User: How does a small helical protein grip a site made mostly of β-strands, where backbone groups need hydrogen-bond partners and greasy side chains lie beside charged ones? The target is sporulation protein YqfC from Bacillales, and the binder is a 63-residue minibinder.

Target: MSRMSRKLRKWASETLELPQDILFDLPRLTLIGSRQLYVENHRGVVDFTPDQLVLALAQGRLRVSGHDLIITSILPDQVSVEGHITDIQLEGTEEGS

Starting binder: PEEEEAEIAIMLAQKLRMIQQIAREGDKEEKKVAKEILEELYKEFPGYFVGEFVERFLERLKQ

In silico complex, binder last:
């Protein structure tokens, strides 16, 4: 439940009166330099190679690119990655499905 | 407690790295074992992986 307070201010300013379930679906990324990344609230691993990690999200996908990437720990909604990270991309083009 | 969950998370990450290495460098028998491990992990750890992960991994085992 710690993720509900991380909604962007512009979305919060719209004053939605819906339940807070949209806030519960937001991924949280913690990047430490270019070497360590923690991802919370993802929805499973789609693919993992030394050059890319792809995570499903509630909406869209998260793609982490680099080299020598390793997963150091994995839980249903939390993953720790180490290596040389060069790109982090949110792929949200499939929201219509 | 939480230490147990963290150790499982680390152990699972190690198993993933091992089967990924086998997919790249393993012989026929090792790849067969890697496939069994993958299927067991997918079954034992619901919600950790999507079905596409399994499909992509199986494709790599054919290489």
């Amino acid at each position: 439940m710690s993720r509900m307070s991380r909604k962007l201010r512009k979305w919060a300013s719209e004053t939605l009166e819906l339940p807070q379930d949209i806030l519960f679906d937001l991924p949280r990324l913690t990047l430490i330099g270019s070497r360590q990344l923690y991802v919370e609230n993802h929805r499973g691993v789609v693919d993992f190679t030394p050059d890319q990690l792809v995570l499903a999200l509630a909406q869209g996908r998260l793609r982490v690119s680099g080299h020598d990437l390793i997963i150091t720990s994995i839980l249903p909604d939390q993953v720790s990655v180490e290596g040389h990270i060069t790109d982090i991309q949110l792929e949200g083009t499939e929201e219509g499905s | 407690p939480e230490e147990e969950e963290a150790e499982i998370a680390i152990m699972l990450a190690q198993k993933l790295r091992m089967i990924q290495q086998i997919a790249r460098e393993g012989d026929k028998e090792e790849k067969k074992v890697a496939k069994e491990i993958l299927e067991e992990l997918y079954k034992e750890f619901p919600g950790y992986f999507v079905g596409e992960f399994v499909e992509r991994f199986l494709e790599r085992l054919k290489q």

Expert: It has to match backbone, shape and charge together. All the structures and outcomes here are computed predictions, and none comes from an assay.

In the starting model, the binder's first helix lies along target residues I70 to L75 and reaches target F48. A binder loop pairs with the backbone of target V45, while the third helix covers target V46 and D47. This design is the current lead until a candidate outranks it.

User: What happens with Q20A+V50E?

Expert: The candidate ranks worse. In the current lead, Q20 on the first helix rests against target F48 and hydrogen-bonds to its backbone, while loop residue V50 pairs with target V45 and touches V46. Alanine cannot make glutamine's side-chain bond, and glutamate adds a charge. The candidate has no reliable placement, so either could be responsible.

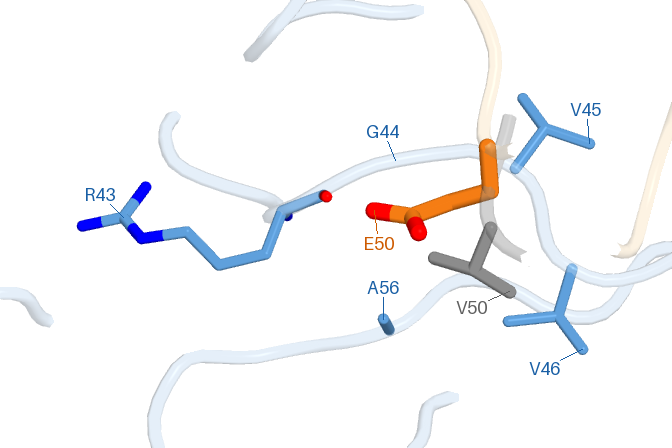
V50E near target G44, V45, V46 and A56, with the old side chain gray, the new one orange and target residues blue. Only one of the repeated predictions is pictured each time, with dashes for its possible hydrogen bonds; only those that persist from model to model count as bonds in the text.

User: How about L16H+F53Y+R56K?

Expert: This also ranks worse. Binder L16 originally touches target I74, and in the third helix F53 covers target V45 to D47 while R56 forms a salt bridge with D47. The new contacts are uncertain. Polar histidine may suit the greasy I74 poorly, but this combination cannot single it out.

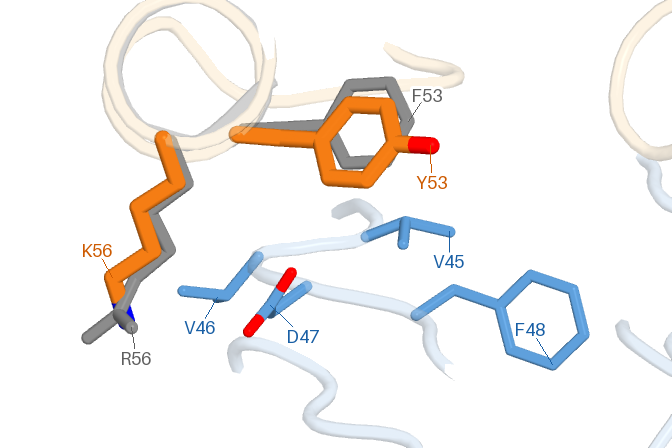
F53Y and R56K overlaid on the earlier pose, beside target V45 to F48.

User: And A13Y+F53W?

Expert: It ranks far worse, with no dependable bound arrangement. Binder A13 sits against target I71, T72 and S73, and binder F53 shares a backbone hydrogen bond with target V46. Enlarging both side chains could hold the helices away from the strands.

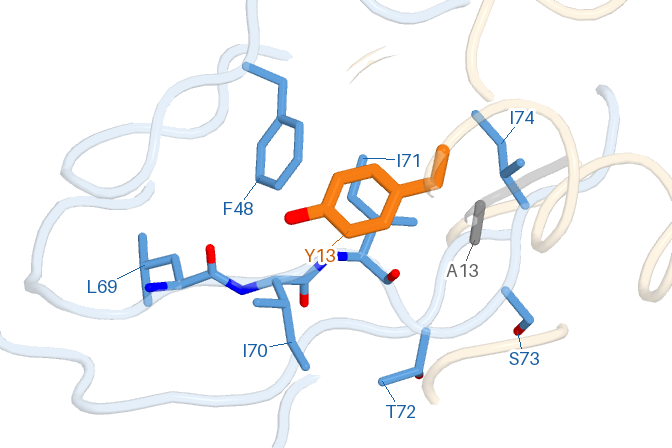
A13Y laid onto the earlier pose, with target I71, T72, S73 and I74.

User: What does Y48F+V50I+E52Y do?

Expert: That set ranks far worse. Binder Y48 lies against target I74, L75 and P76, binder V50 touches target V46, and E52 in the third helix forms a salt bridge with target R61. The mutations remove a hydroxyl, enlarge a loop residue and erase a charge. Losing the salt bridge is a plausible cost, though no trustworthy complex is available to check.

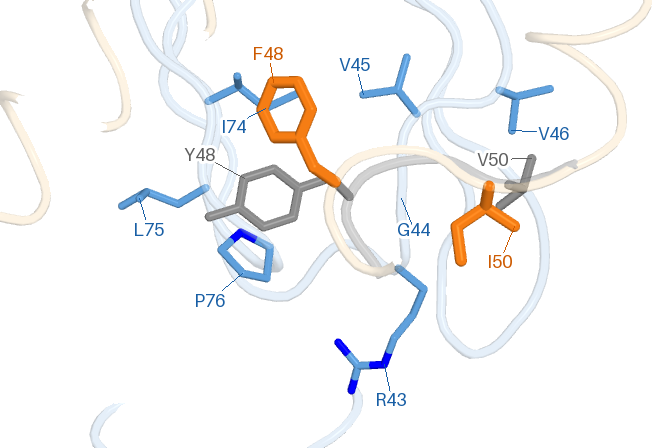
Y48F and V50I on the earlier pose, near target V45, V46 and I74 to P76.

User: What about R17N+V50E?

Expert: It ranks better and becomes the current lead. In the first helix, N17 preserves arginine's contact with target I70 and its hydrogen bond to the I71 backbone. Binder E50 keeps the backbone pairing with target V45 and now lies against V45 and A56 as well as V46, although binder L12 loses its packing on target I74.

The broader loop contact may help, but neither mutation is isolated. Since V50E is acceptable here, Q20A becomes the likelier culprit in the first candidate.

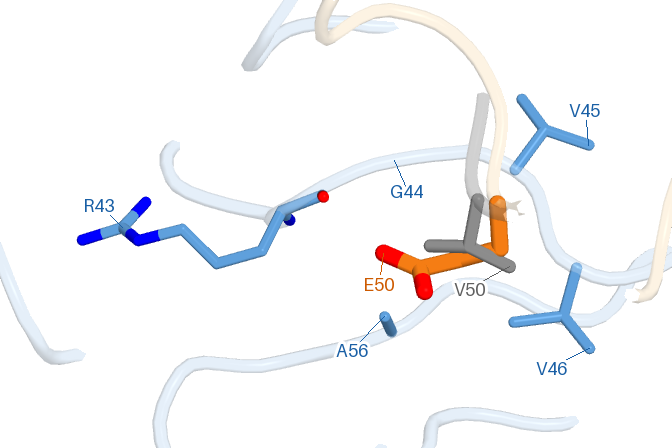
V50E among target R43, G44, V45, V46 and A56.

User: With those carried forward, how does R24M+R56Y+R60L fare?

Expert: It ranks far worse and cannot be placed with confidence. Binder R24, in the first helix, only grazes target P50, whereas R56 and R60 in the third form salt bridges with target D47. Neutral replacements probably leave that carboxylate without a countercharge.

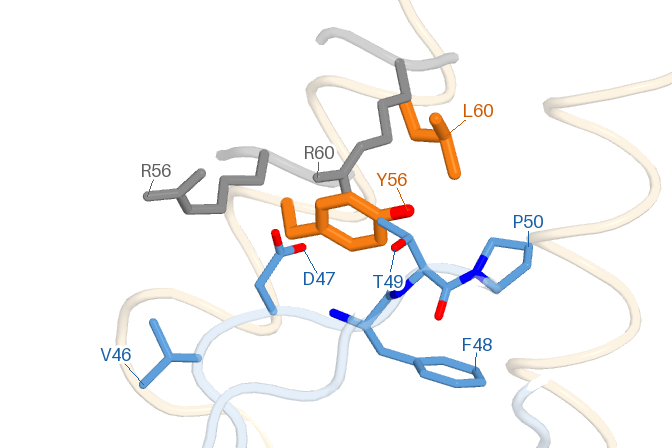
R56Y and R60L superimposed on the earlier pose, with target V46 to P50.

User: Does G47W change anything?

Expert: The ranking is about the same, so glycine stays. In the binder loop, G47 skims target R43, G44 and P76. Tryptophan settles against P76, as aromatic rings often do with proline, but the added contact brings no evident gain.

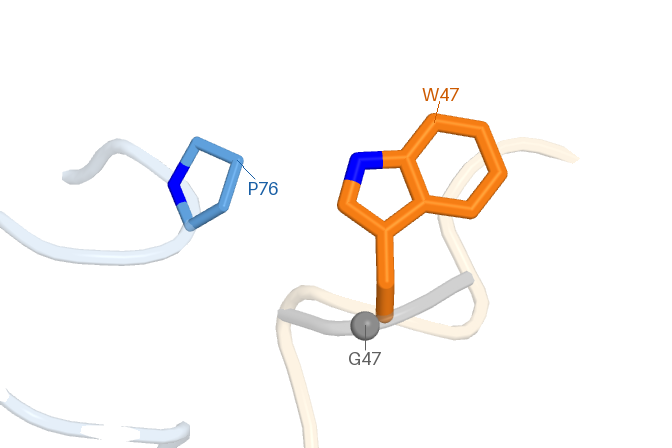
G47W beside target P76.

User: And G47Y+F49Y?

Expert: This pair ranks worse. Binder Y47 only brushes target P76, and loop position 49 goes from packing against target V45 to scarcely reaching it. The loosened hydrophobic contact looks the more likely cause.

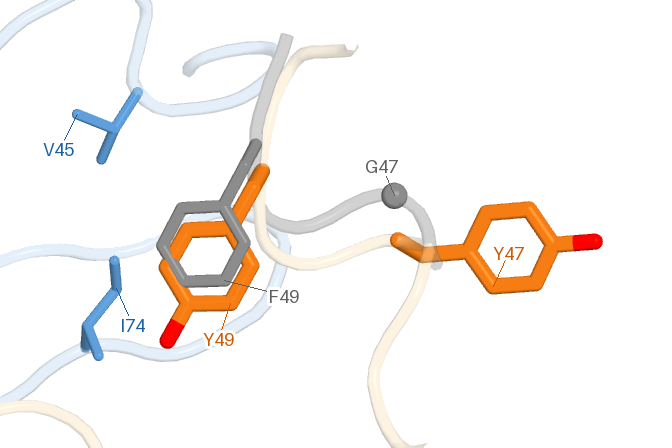
F49Y and G47Y, shown with target V45 and I74.

User: Where does A13N+G47W+F53A land?

Expert: It ranks far worse, and its position on the target is unresolved. G47W alone is neutral, which directs suspicion to the other two. Asparagine puts a larger, polar group where binder A13 fits closely against target I71 to S73, and alanine at binder position 53 removes the ring covering target V45 to D47. Crowding at one helix and a gap at the other could both contribute.

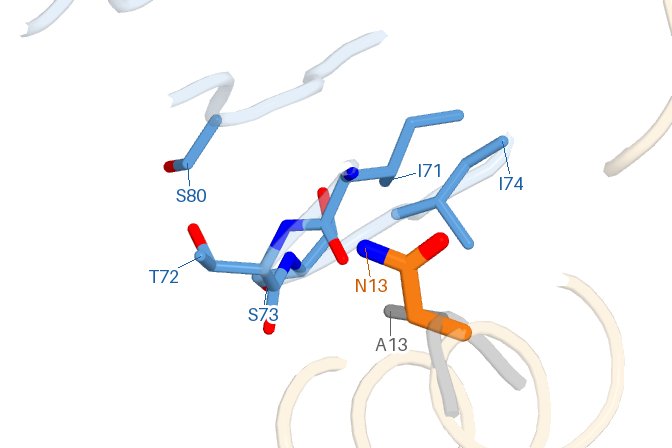
A13N overlaid on the earlier pose, near target I71 to I74 and S80.

User: What comes of F57W?

Expert: It ranks worse. F57, in the binder's third helix, touches target F48. Tryptophan keeps that contact and adds a hydrogen bond to the F48 backbone, while binder L12 regains target I74. These apparent gains do not explain the result.

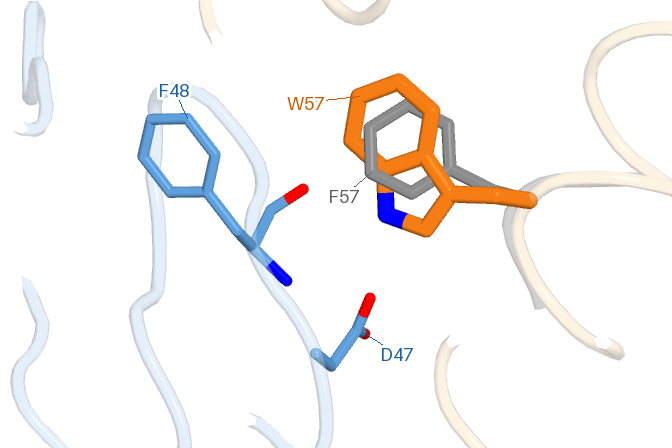
F57W next to target D47 and F48.

User: What about L16V?

Expert: This candidate ranks better and takes over as the current lead. Valine in the first helix still touches target I74, as leucine does, and binder F49 now packs against I74 too. The shorter side chain may leave room for the loop's ring to settle on the same hydrophobic patch. With only one mutation, the gain belongs to L16V, even though the mechanism is an inference.

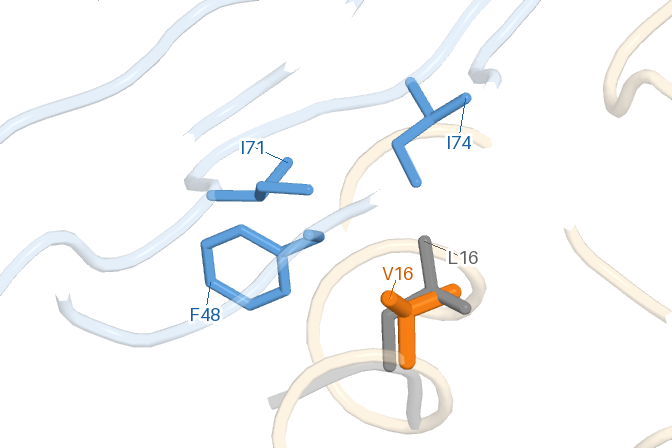
L16V with target F48, I71 and I74.

User: With V16 in place, how does A9Y+A13H+F49M do?

Expert: It ranks far worse and yields no convincing complex. In the current lead, A9 on the first helix makes a backbone hydrogen bond with target I74 and touches L75, while A13 lies against the same strand. Backbone bonding requires a close approach, which two bulky rings would probably obstruct. Methionine also replaces the ring resting on target V45 and I74, so the blame cannot be divided.

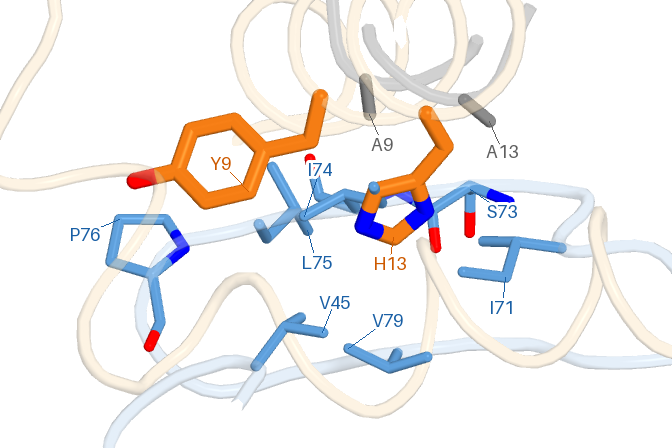
A9Y and A13H on the earlier pose, near target I71, S73, I74 and L75.

User: And A13V+E52I+F53M?

Expert: That combination ranks far worse too, and its contacts cannot be read reliably. Valine adds a branch at the snug binder position 13, isoleucine cannot keep the salt bridge from binder E52 to target R61, and methionine gives up the flat ring over target V45 to D47. Every replacement of A13 so far fares badly, but always alongside other mutations.

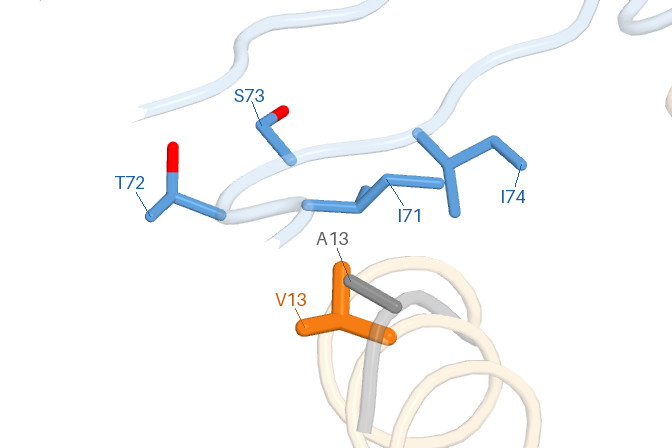
A13V beside target I71, T72, S73 and I74.

User: What does F49I do by itself?

Expert: It ranks worse. Binder F49 spans target V45 and I74, linking the two stretches of the site, whereas isoleucine holds only V45. Hydrophobicity alone seems insufficient here without the reach of the phenyl ring.

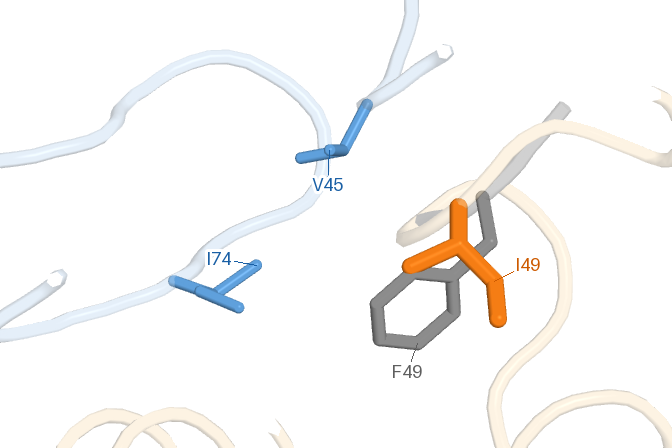
F49I with target V45 and I74.

User: How about E50F?

Expert: Phenylalanine there ranks worse. It retains glutamate's backbone bond to target V45 and its contacts with V46 and A56, but no longer packs on V45. Its neighbours suffer as well: binder Y48 loses its backbone bond to target V45, and binder F49 loses both V45 and I74. The bulky ring appears to disturb how the whole loop sits.

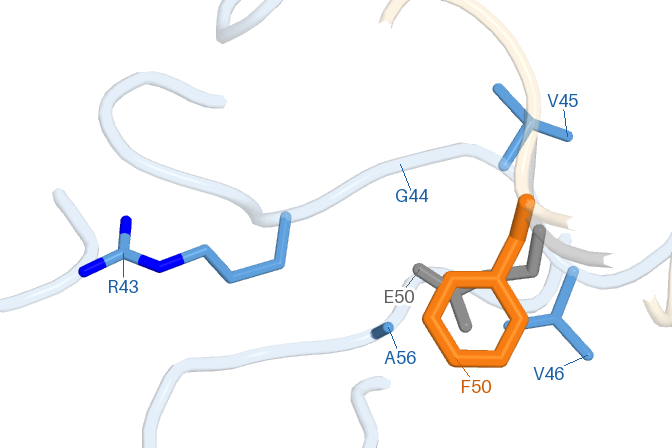
E50F among target R43 to V46 and A56.

User: What happens with L12V+F53D?

Expert: The pair ranks far worse, without a credible docked structure. Binder L12, in the first helix, makes only glancing contact with target I74, while binder F53 is central to the interface. Aspartate would strip the aromatic cover from target V45 and V46 and bring a negative charge near target D47, making it the more probable cause.

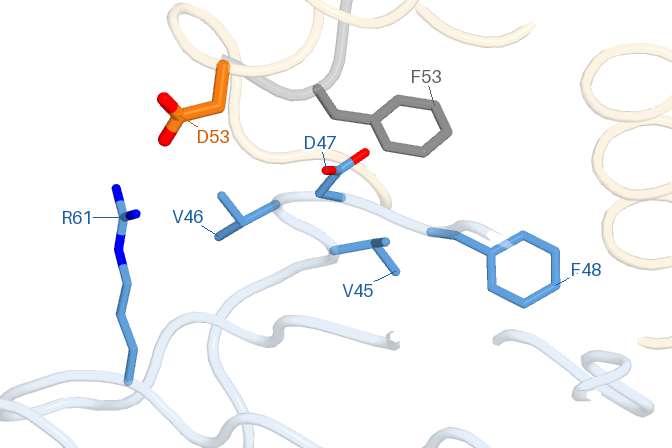
F53D laid onto the earlier pose, with target V45 to F48 and R61.

User: And R56E+R60D?

Expert: Reversing those charges ranks far worse. Both binder arginines form salt bridges with target D47 in the current lead. The new geometry is uncertain, but two carboxylates would be expected to repel D47. Together with the earlier neutral replacements, this suggests that the third helix needs positive charge in this region.

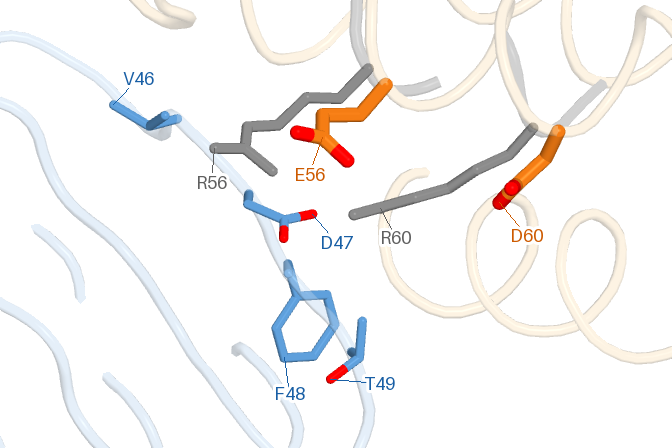
R56E and R60D near target V46, D47, F48 and T49.

User: How does F49Y fare alone?

Expert: It ranks worse. Where binder F49 packs against target V45 and I74, tyrosine hardly meets either. Its hydroxyl may be difficult to accommodate on this nonpolar patch, which supports the suspicion raised by G47Y+F49Y.

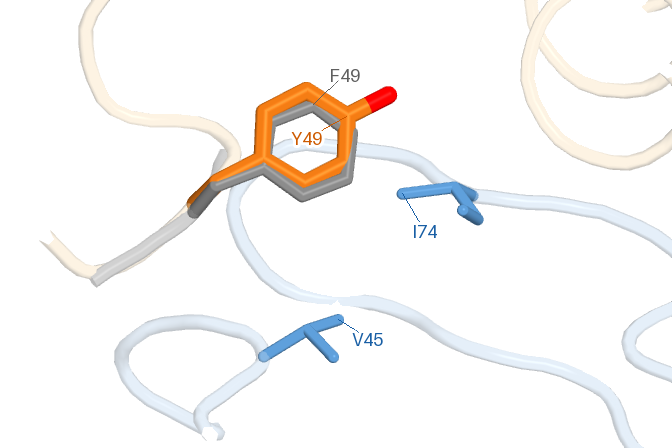
F49Y beside target V45 and I74.

User: What about R24E+F53Y+R56K?

Expert: This candidate ranks better and becomes the current lead. Binder E24 rests on target P50, as arginine does in the preceding lead. Binder Y53 keeps the backbone bond to target V46 and the packing on V45 to D47, and extends to target F48. Binder K56 still touches target D47 and remains near the like charge of target R61, but the salt bridge at this position is gone. Binder R60 keeps its own bridge and gains contact with target T49.

The wider coverage may outweigh the lost bridge, though no single mutation can take the credit. Because F53Y and R56K also appear in the second candidate, L16H now looks the likelier problem there, allowing for the other differences between the designs.

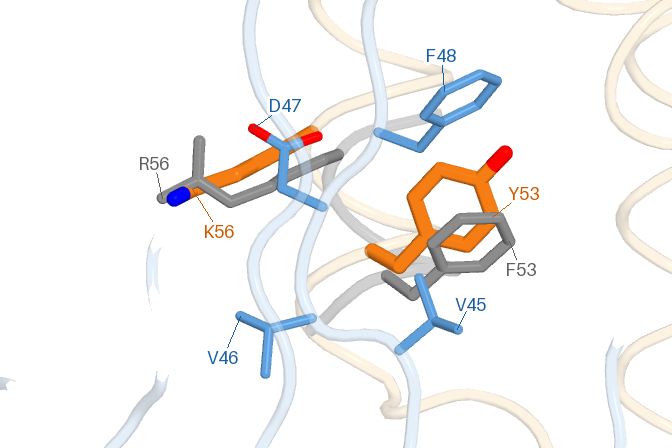
F53Y and R56K with target V45, V46, D47 and F48.

User: Which design is best overall, and what does this target want from a binder?

Expert: The best carries L16V+R17N+R24E+V50E+F53Y+R56K. It ranks far better than the start, and its interface is predicted with confidence.

Final binder: PEEEEAEIAIMLAQKVNMIQQIAEEGDKEEKKVAKEILEELYKEFPGYFEGEYVEKFLERLKQ

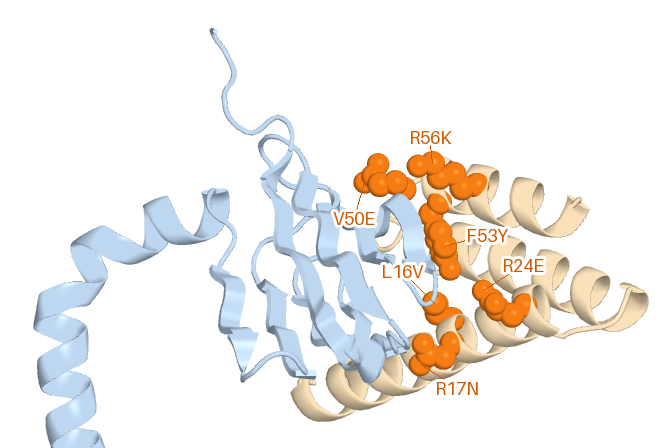
The whole final complex, with the target pale blue, the binder pale orange and side chains that differ from the start as orange spheres.

The predictions favor a binder that lies close to the strands and satisfies their backbone groups. Binder A9 bonds to target I74, binder N17 to target I71, binder Y48 and E50 to target V45, and binder Y53 to target V46.

On the binder's first helix, they favor small residues at 9 and 13, judging from combined mutations, a compact hydrophobic valine at 16, and glutamine at 20 against target F48 to P50. In the loop, they favor tyrosine at 48 over target I74 to P76, phenylalanine at 49 spanning target V45 and I74, and glutamate at 50. On the third helix, they favor phenylalanine or tyrosine at 53, an acid at 52 facing target R61, and positive residues at 56 and 60 beside target D47.

The changes to avoid are added bulk at binder positions 9 and 13, phenylalanine at 50, tryptophan at 57, isoleucine or tyrosine at 49, loss of the ring at 53, and removal or reversal of both positive charges near target D47.